# Nanobody mutations against a bacterial receiver domain

A tryptophan in a loop, close to a helix rich in acidic residues, marks the site on the target, a bacterial cyclic-phosphate processing Receiver domain-containing protein. All structures and binding outcomes here were computed, not measured.

Target sequence: MKIFGKKTKILIVGDHGSPLERLKGRFDIFWPPDIPAKTTAVYCAWADEAIEAIKEYRPDILLLNYAFLQDEKTGRDVARWIDQNYRTPIRVAAHSDRSEEDLRQLFAGTECVKDFICGDRIKEFVEDCTREEKADGD

Starting nanobody: EVQLQESGGGLVQAGGSLRLSCAASGSISKIYMAGWYRQAPGKQREVVAVITSVGYTDYVDSVKGRFTISRDNAKNTVYLQMNSLKPEDTAVYYCNVQWFGDGVLSEWGKGTLVTVSS

Backbone model:
Amino acid sequence: MKIFGKKTKILIVGDHGSPLERLKGRFDIFWPPDIPAKTTAVYCAWADEAIEAIKEYRPDILLLNYAFLQDEKTGRDVARWIDQNYRTPIRVAAHSDRSEEDLRQLFAGTECVKDFICGDRIKEFVEDCTREEKADGD
Amino acid sequence: EVQLQESGGGLVQAGGSLRLSCAASGSISKIYMAGWYRQAPGKQREVVAVITSVGYTDYVDSVKGRFTISRDNAKNTVYLQMNSLKPEDTAVYYCNVQWFGDGVLSEWGKGTLVTVSS
């Protein structure tokens, strides 16, 4: 149950270069203004980094990339881990520059991934999710 | 509130070794990601080494093979082992840690001076 005034926690998992580069640019995400949500991003080179971030942040909404630059494992492996191990409610959306159709195939067989977001539609998706909760609270 | 306590700096002759420590305390559950930076007189602060939440590491080219970053999650402490020190390694060394709170949060240490004499 959402408490009045509580913001929705959104975690964006992306893929960027070496760990050295990620520390330098760890705060280059945008925060939607006037939206009752908190959006933060982590940039992971390995799937296990994403899993650790999910465990520590405990997001309500996870935006999950497919590829990890340094890892044979992918976002599909993270989603499978969620299906098998994560018991807290979480909304998972697959996100990349790939088409929605490609993402559905890449994440096929996962149960938690219910949404597929192409390209630069992250902000729109967050706004739509937040507007739904705002309207429900009226 | 999170506080970082750095230690291990000092004066050392070229070719010598030092081990820096950075202990995090306060309202922090677990270090997510950490690194060491350094700032030499008249220069900008630069990254030296980083360690991820799962223990993977990376280094700036000038210290590869000489420096090793490590962490002890039970103590919320990050280390930098510096071997084969050179005069150009002389700088104030700062640790930086990230953790999760209301988003990804970050804190800097106050710095510890490393002086490498020829």

Residues are numbered sequentially along each chain, not by an antibody scheme. Initially, the nanobody's CDR1 and CDR2 faced target P19, L20 and L23, the tryptophan W46, and the helix bearing D48, E49, E52 and E56. CDR3 reached target K38, T40, V42 and Y57. Each trial mutated the best nanobody so far, the incumbent, and was compared with it.

## 1. A34W

A34W ranked far lower. CDR1's A34 had only grazed target L23, and the mutant had no reliable docked position, possibly because the indole was too bulky to fit.

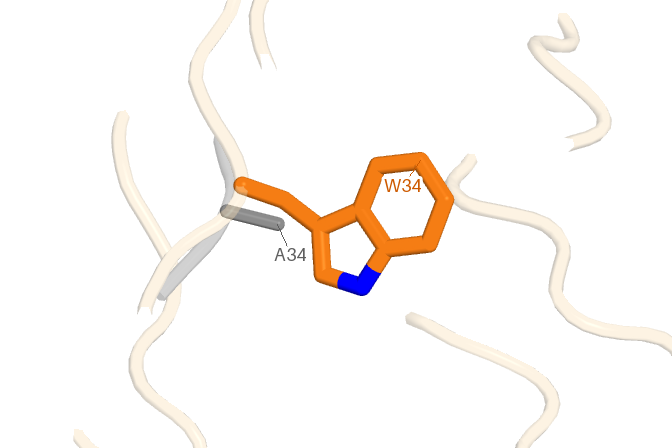
A34W, with no target residue near enough to draw; close-ups show old side chains in gray, new ones in orange and target residues in blue. Each close-up shows one of several predicted models, with close polar atoms joined by dashes; the text goes by what most predictions agree on, which may be fewer bonds.

## 2. V104L

V104L was predicted to bind better and became the incumbent. This CDR3 residue exchanged a backbone hydrogen bond to target T40 for one to R26. Since neither involved its side chain, leucine may have acted by repositioning the loop.

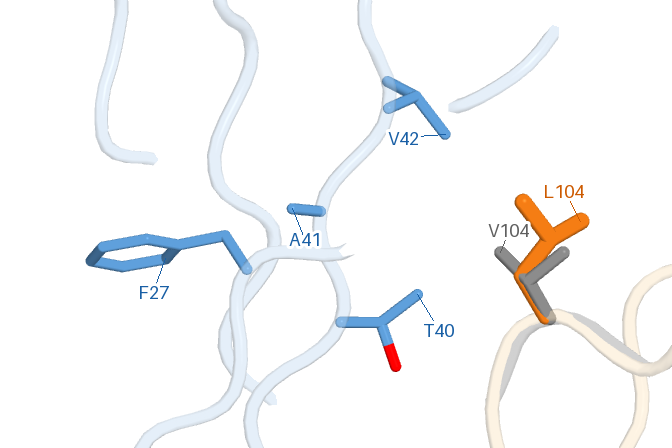
V104L beside target F27, T40, A41 and V42.

## 3. S29T/T52F/Y56F

Predicted binding was much weaker with S29T/T52F/Y56F. In CDR2, F52 packed against target P19, R22 and E49 but could not reproduce threonine's hydrogen bond to E49, a plausible cost. F56 stayed on target W46, while position 29 in CDR1 lost a marginal contact with E56.

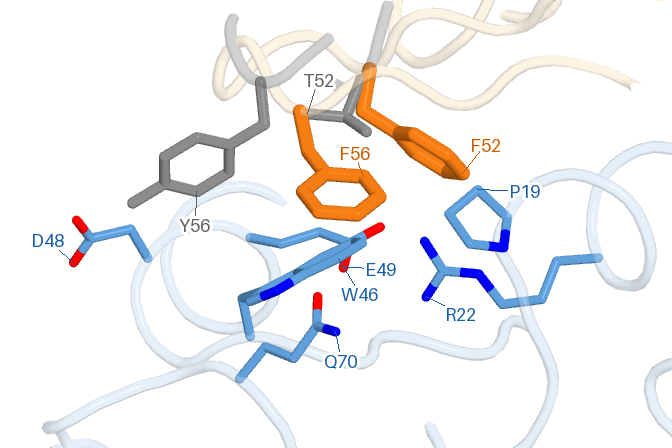
T52F and Y56F near target P19, R22, W46 and E49.

## 4. D58Y/F100I/S106D

The calculation strongly disfavored D58Y/F100I/S106D, leaving the binding mode uncertain. CDR2's D58 had hydrogen-bonded to target S18, and CDR3's F100 had packed against V42, A53, E56 and Y57. Disturbing either could have mattered, whereas binder S106 had scarcely reached target R26.

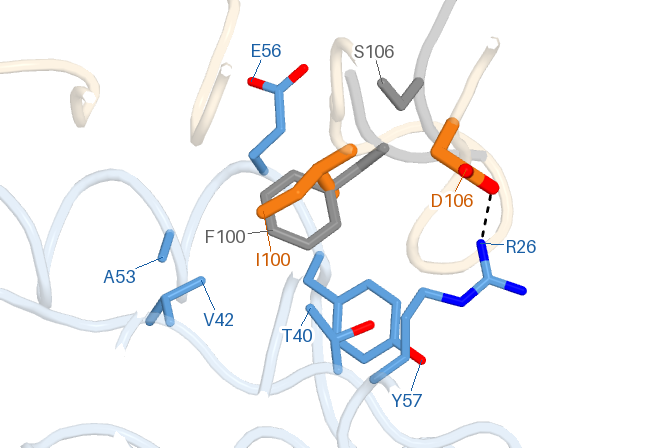
F100I and S106D with target R26, V42, A53, E56 and Y57.

## 5. L104P

L104P ranked far lower and could not be placed with confidence. Proline lacks an amide hydrogen and restricts the backbone, so it may have disrupted the loop conformation that allowed bonding to target R26.

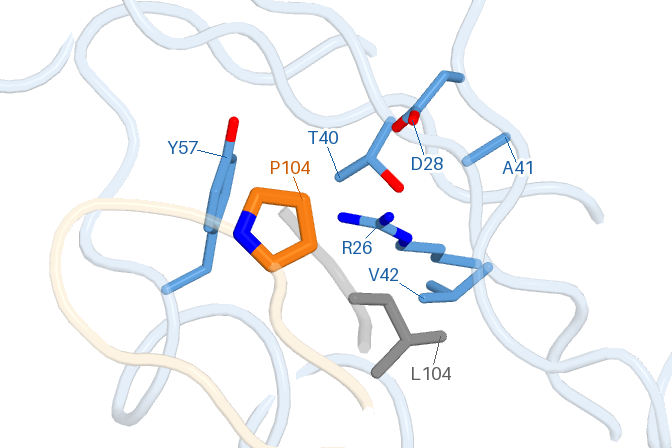
L104P near target R26, T40, A41 and V42.

## 6. L104F

The predicted effect of L104F was strongly negative. The ring packed on target T40 and V42, but the backbone bond to R26 disappeared. Accommodating an aromatic group may have displaced CDR3.

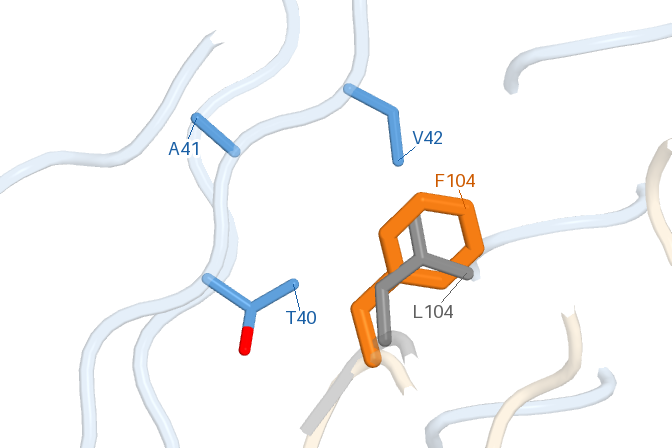
L104F with target T40, A41 and V42.

## 7. F100D/G101R

F100D/G101R was predicted to bind far worse, with no dependable docking. Aspartate replaced a ring that had covered nonpolar target V42 and A53, next to acidic E56. Arginine also added bulk at a CDR3 glycine that had brushed target Y57, so either could have contributed.

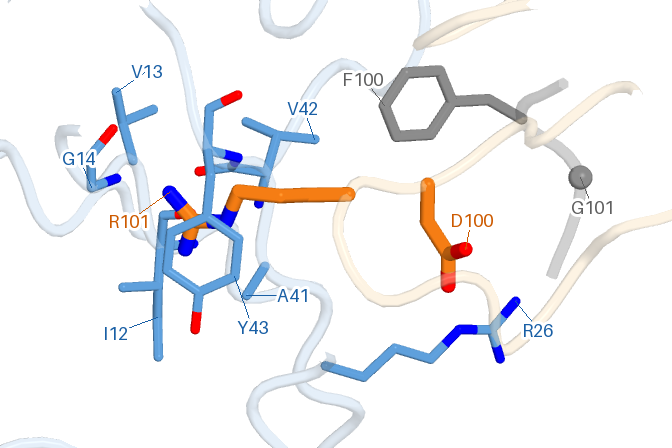
F100D/G101R laid onto the earlier design's pose, with target R26, A41, V42 and Y43.

## 8. M33L/D58E

M33L/D58E ranked higher, and both mutations were carried forward. E58 kept the hydrogen bond to target S18 and added one to the L20 backbone, perhaps through its longer reach. In CDR1, L33 retained only L23 of methionine's target partners P19, R22 and L23. Binder T52 also lost its hydrogen bond to E49, which thus appeared dispensable. Neither mutation was tested alone.

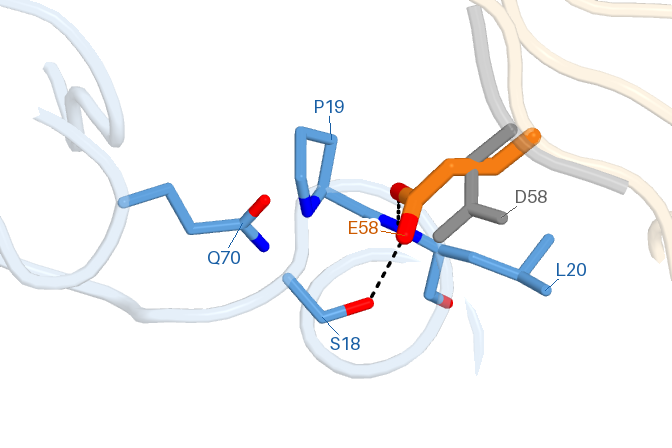
D58E beside target S18, P19 and L20.

## 9. Y32F/Y56R/G101S

Y32F/Y56R/G101S was disfavored by the calculation. CDR1's F32 lost tyrosine's hydrogen bond to the target E49 backbone but reached V42. R56 remained on target W46 and added a salt bridge to D48, while S101 made no lasting contact. Elsewhere, binder T52 and S53 lost their packing on the acidic helix and D102 its salt bridge to target K38, possibly offsetting the gains.

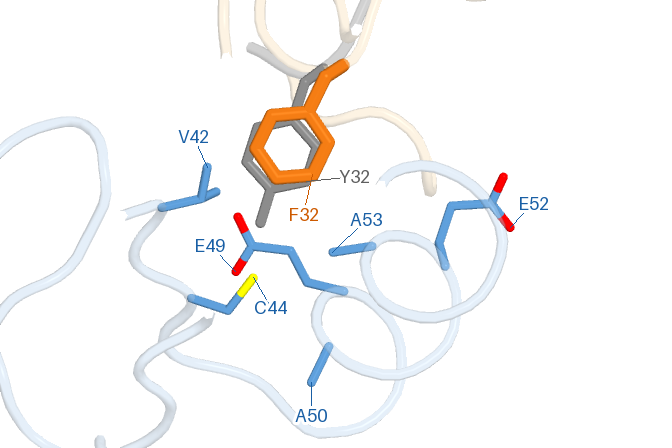
Y32F among target V42, E49, E52 and A53.

## 10. Y32F/G103E

Y32F/G103E weakened predicted binding. F32 packed on target E49 and A53 without the hydroxyl's hydrogen bond. In CDR3, E103 only skimmed target T40 and Y57, much as glycine had, giving its charge no evident partner.

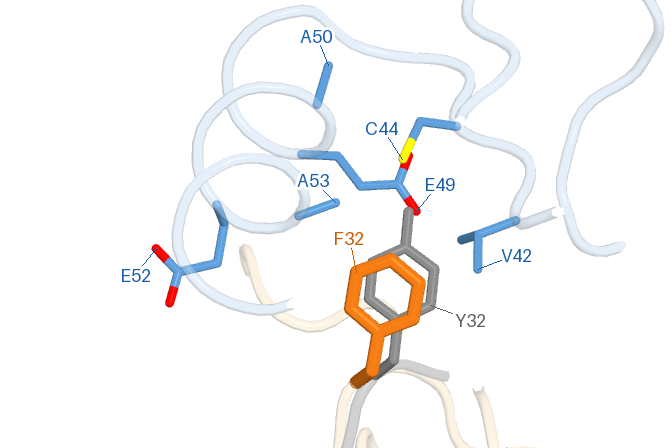
Y32F near target E49, E52 and A53.

## 11. G103E

G103E alone also ranked lower, so the preceding decline did not require Y32F. Glutamate again made only glancing contacts, and neighboring D102 lost its salt bridge to target K38. The loop may have needed glycine's flexibility.

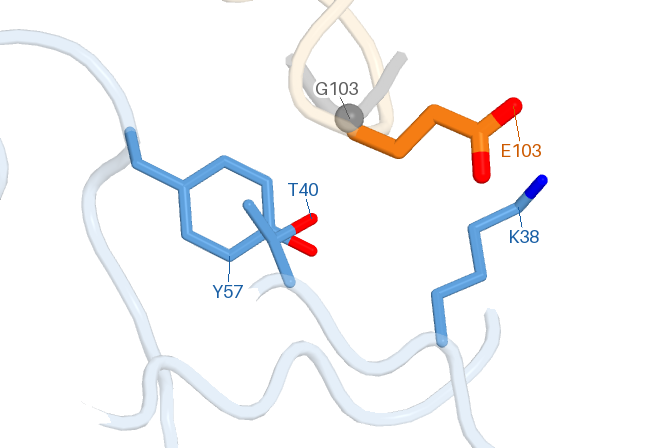
G103E with target K38, T40 and Y57.

## 12. T52Y/L104Q

Predicted binding fell sharply with T52Y/L104Q, and no convincing complex emerged. Tyrosine may have crowded the spot where T52 rested on target E49. Glutamine simultaneously replaced a nonpolar residue that now lay only loosely against target T40, A41 and V42.

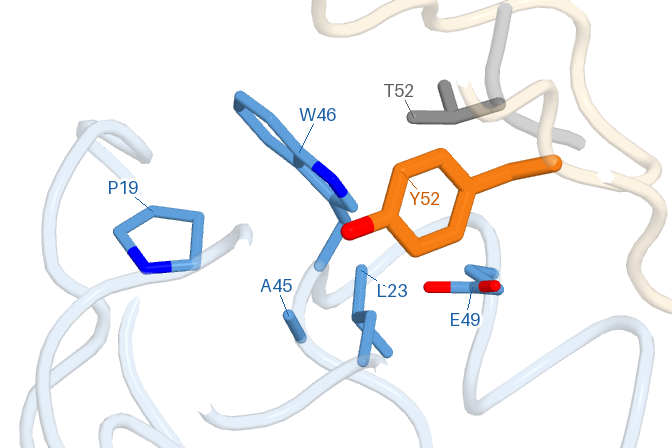
T52Y near target P19, W46 and E49.

## 13. S29A/E58M/Y59K

S29A/E58M/Y59K ranked about level, and the incumbent was retained. M58 traded glutamate's hydrogen bonds for packing on target P19, L20, W46 and Q70, while binder K30 gained a salt bridge to E56. These gains may have balanced the losses. A29 and K59 had little or no target contact.

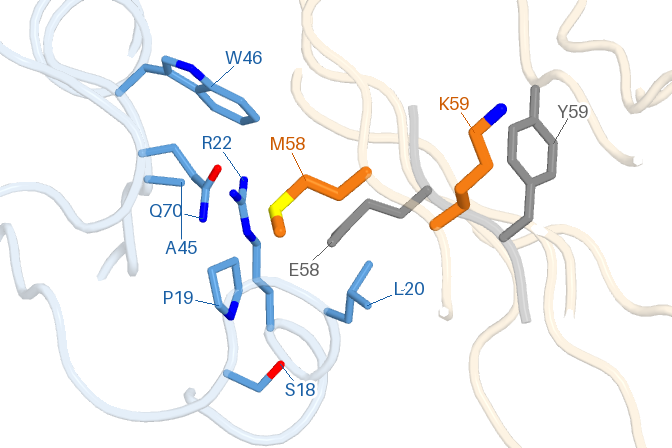
E58M and Y59K with target S18, P19, L20, W46 and Q70.

## 14. T52R/V54Q

T52R/V54Q was predicted to bind much worse. R52 formed a salt bridge with target E49 and packed on W46, and Q54 touched D48 as valine had. However, binder E58 lost its hold on target S18 and L20, suggesting that the larger side chains pushed CDR2 out of place.

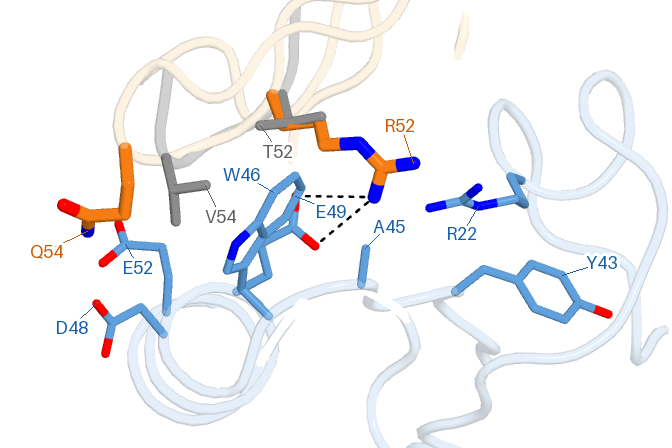
T52R/V54Q beside target W46, D48 and E49.

## 15. Y32F/Y56R/Q98Y

The calculation favored Y32F/Y56R/Q98Y, which became the incumbent despite losing the salt bridge from binder D102 to target K38. F32 packed on target V42, E52 and A53, and R56 lay on W46 while pairing with D48. In CDR3, Y98 reached nonpolar target I29, whereas glutamine had only grazed L23. Comparison with trial 9 suggested that Q98Y helped, that G101S had hurt, or both.

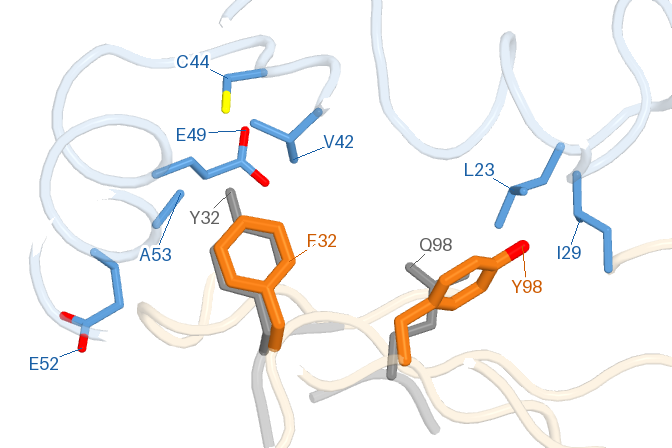
Y32F and Q98Y with target L23, I29, V42, E52 and A53.

## 16. V54D/R56F

V54D/R56F ranked far lower, and the nanobody shifted on the target. D54 gained a salt bridge to target K55 but sat close to E52 and E56, probably incurring repulsion. F56 lost arginine's packing on W46 and its salt bridge to D48.

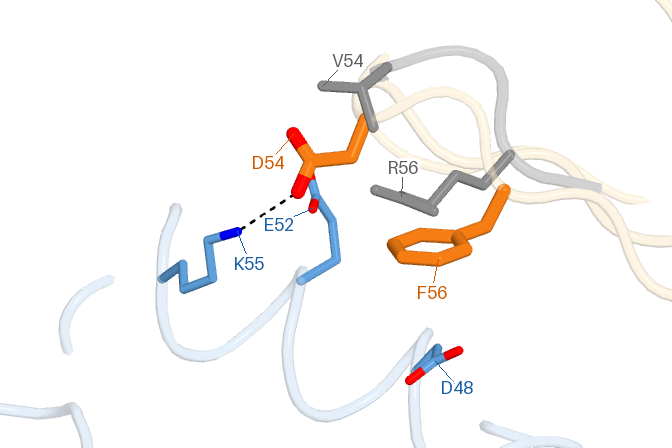
V54D/R56F near target D48, E52 and K55, with the old binder laid onto the new pose.

## The resulting design and the target's preferences

The best design came from trial 15 and carried Y32F/M33L/Y56R/D58E/Q98Y/V104L. It ranked far above the starting nanobody, with moderate confidence in its modelled interface.

Best design: EVQLQESGGGLVQAGGSLRLSCAASGSISKIFLAGWYRQAPGKQREVVAVITSVGRTEYVDSVKGRFTISRDNAKNTVYLQMNSLKPEDTAVYYCNVYWFGDGLLSEWGKGTLVTVSS

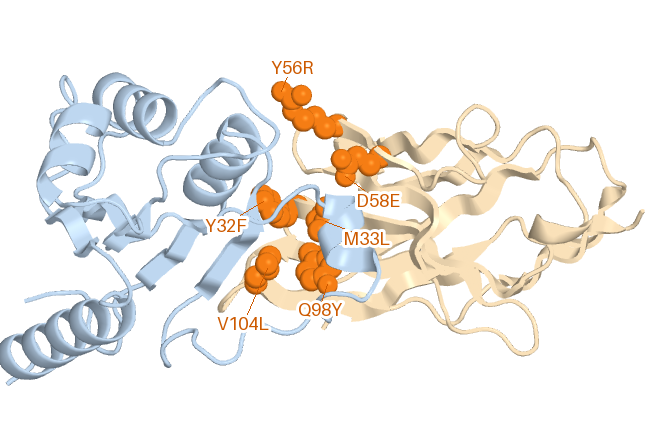
The final complex, with the target in pale blue, the nanobody in pale orange and side chains differing from the start as orange spheres.

The predictions favored aromatic nanobody residues on the target's nonpolar surface: F32 and F100 over V42 and A53, and Y98 on I29. Binder V47, V50 and V60 covered the region around target L20. Position 104 did best with leucine, which finally packed on target W31. Along the acidic helix, the best design placed K30 against E52, and R56 against D48 and W46. Position 58 accepted glutamate for hydrogen bonding near target L20, or apparently methionine for packing.

The clearest changes to avoid, each disfavored alone, were tryptophan at binder position 34, glutamate at 103, and proline or phenylalanine at 104. Evidence from combined mutations also argued against enlarging T52, replacing F100, or putting aspartate at 54 beside the target's acidic residues.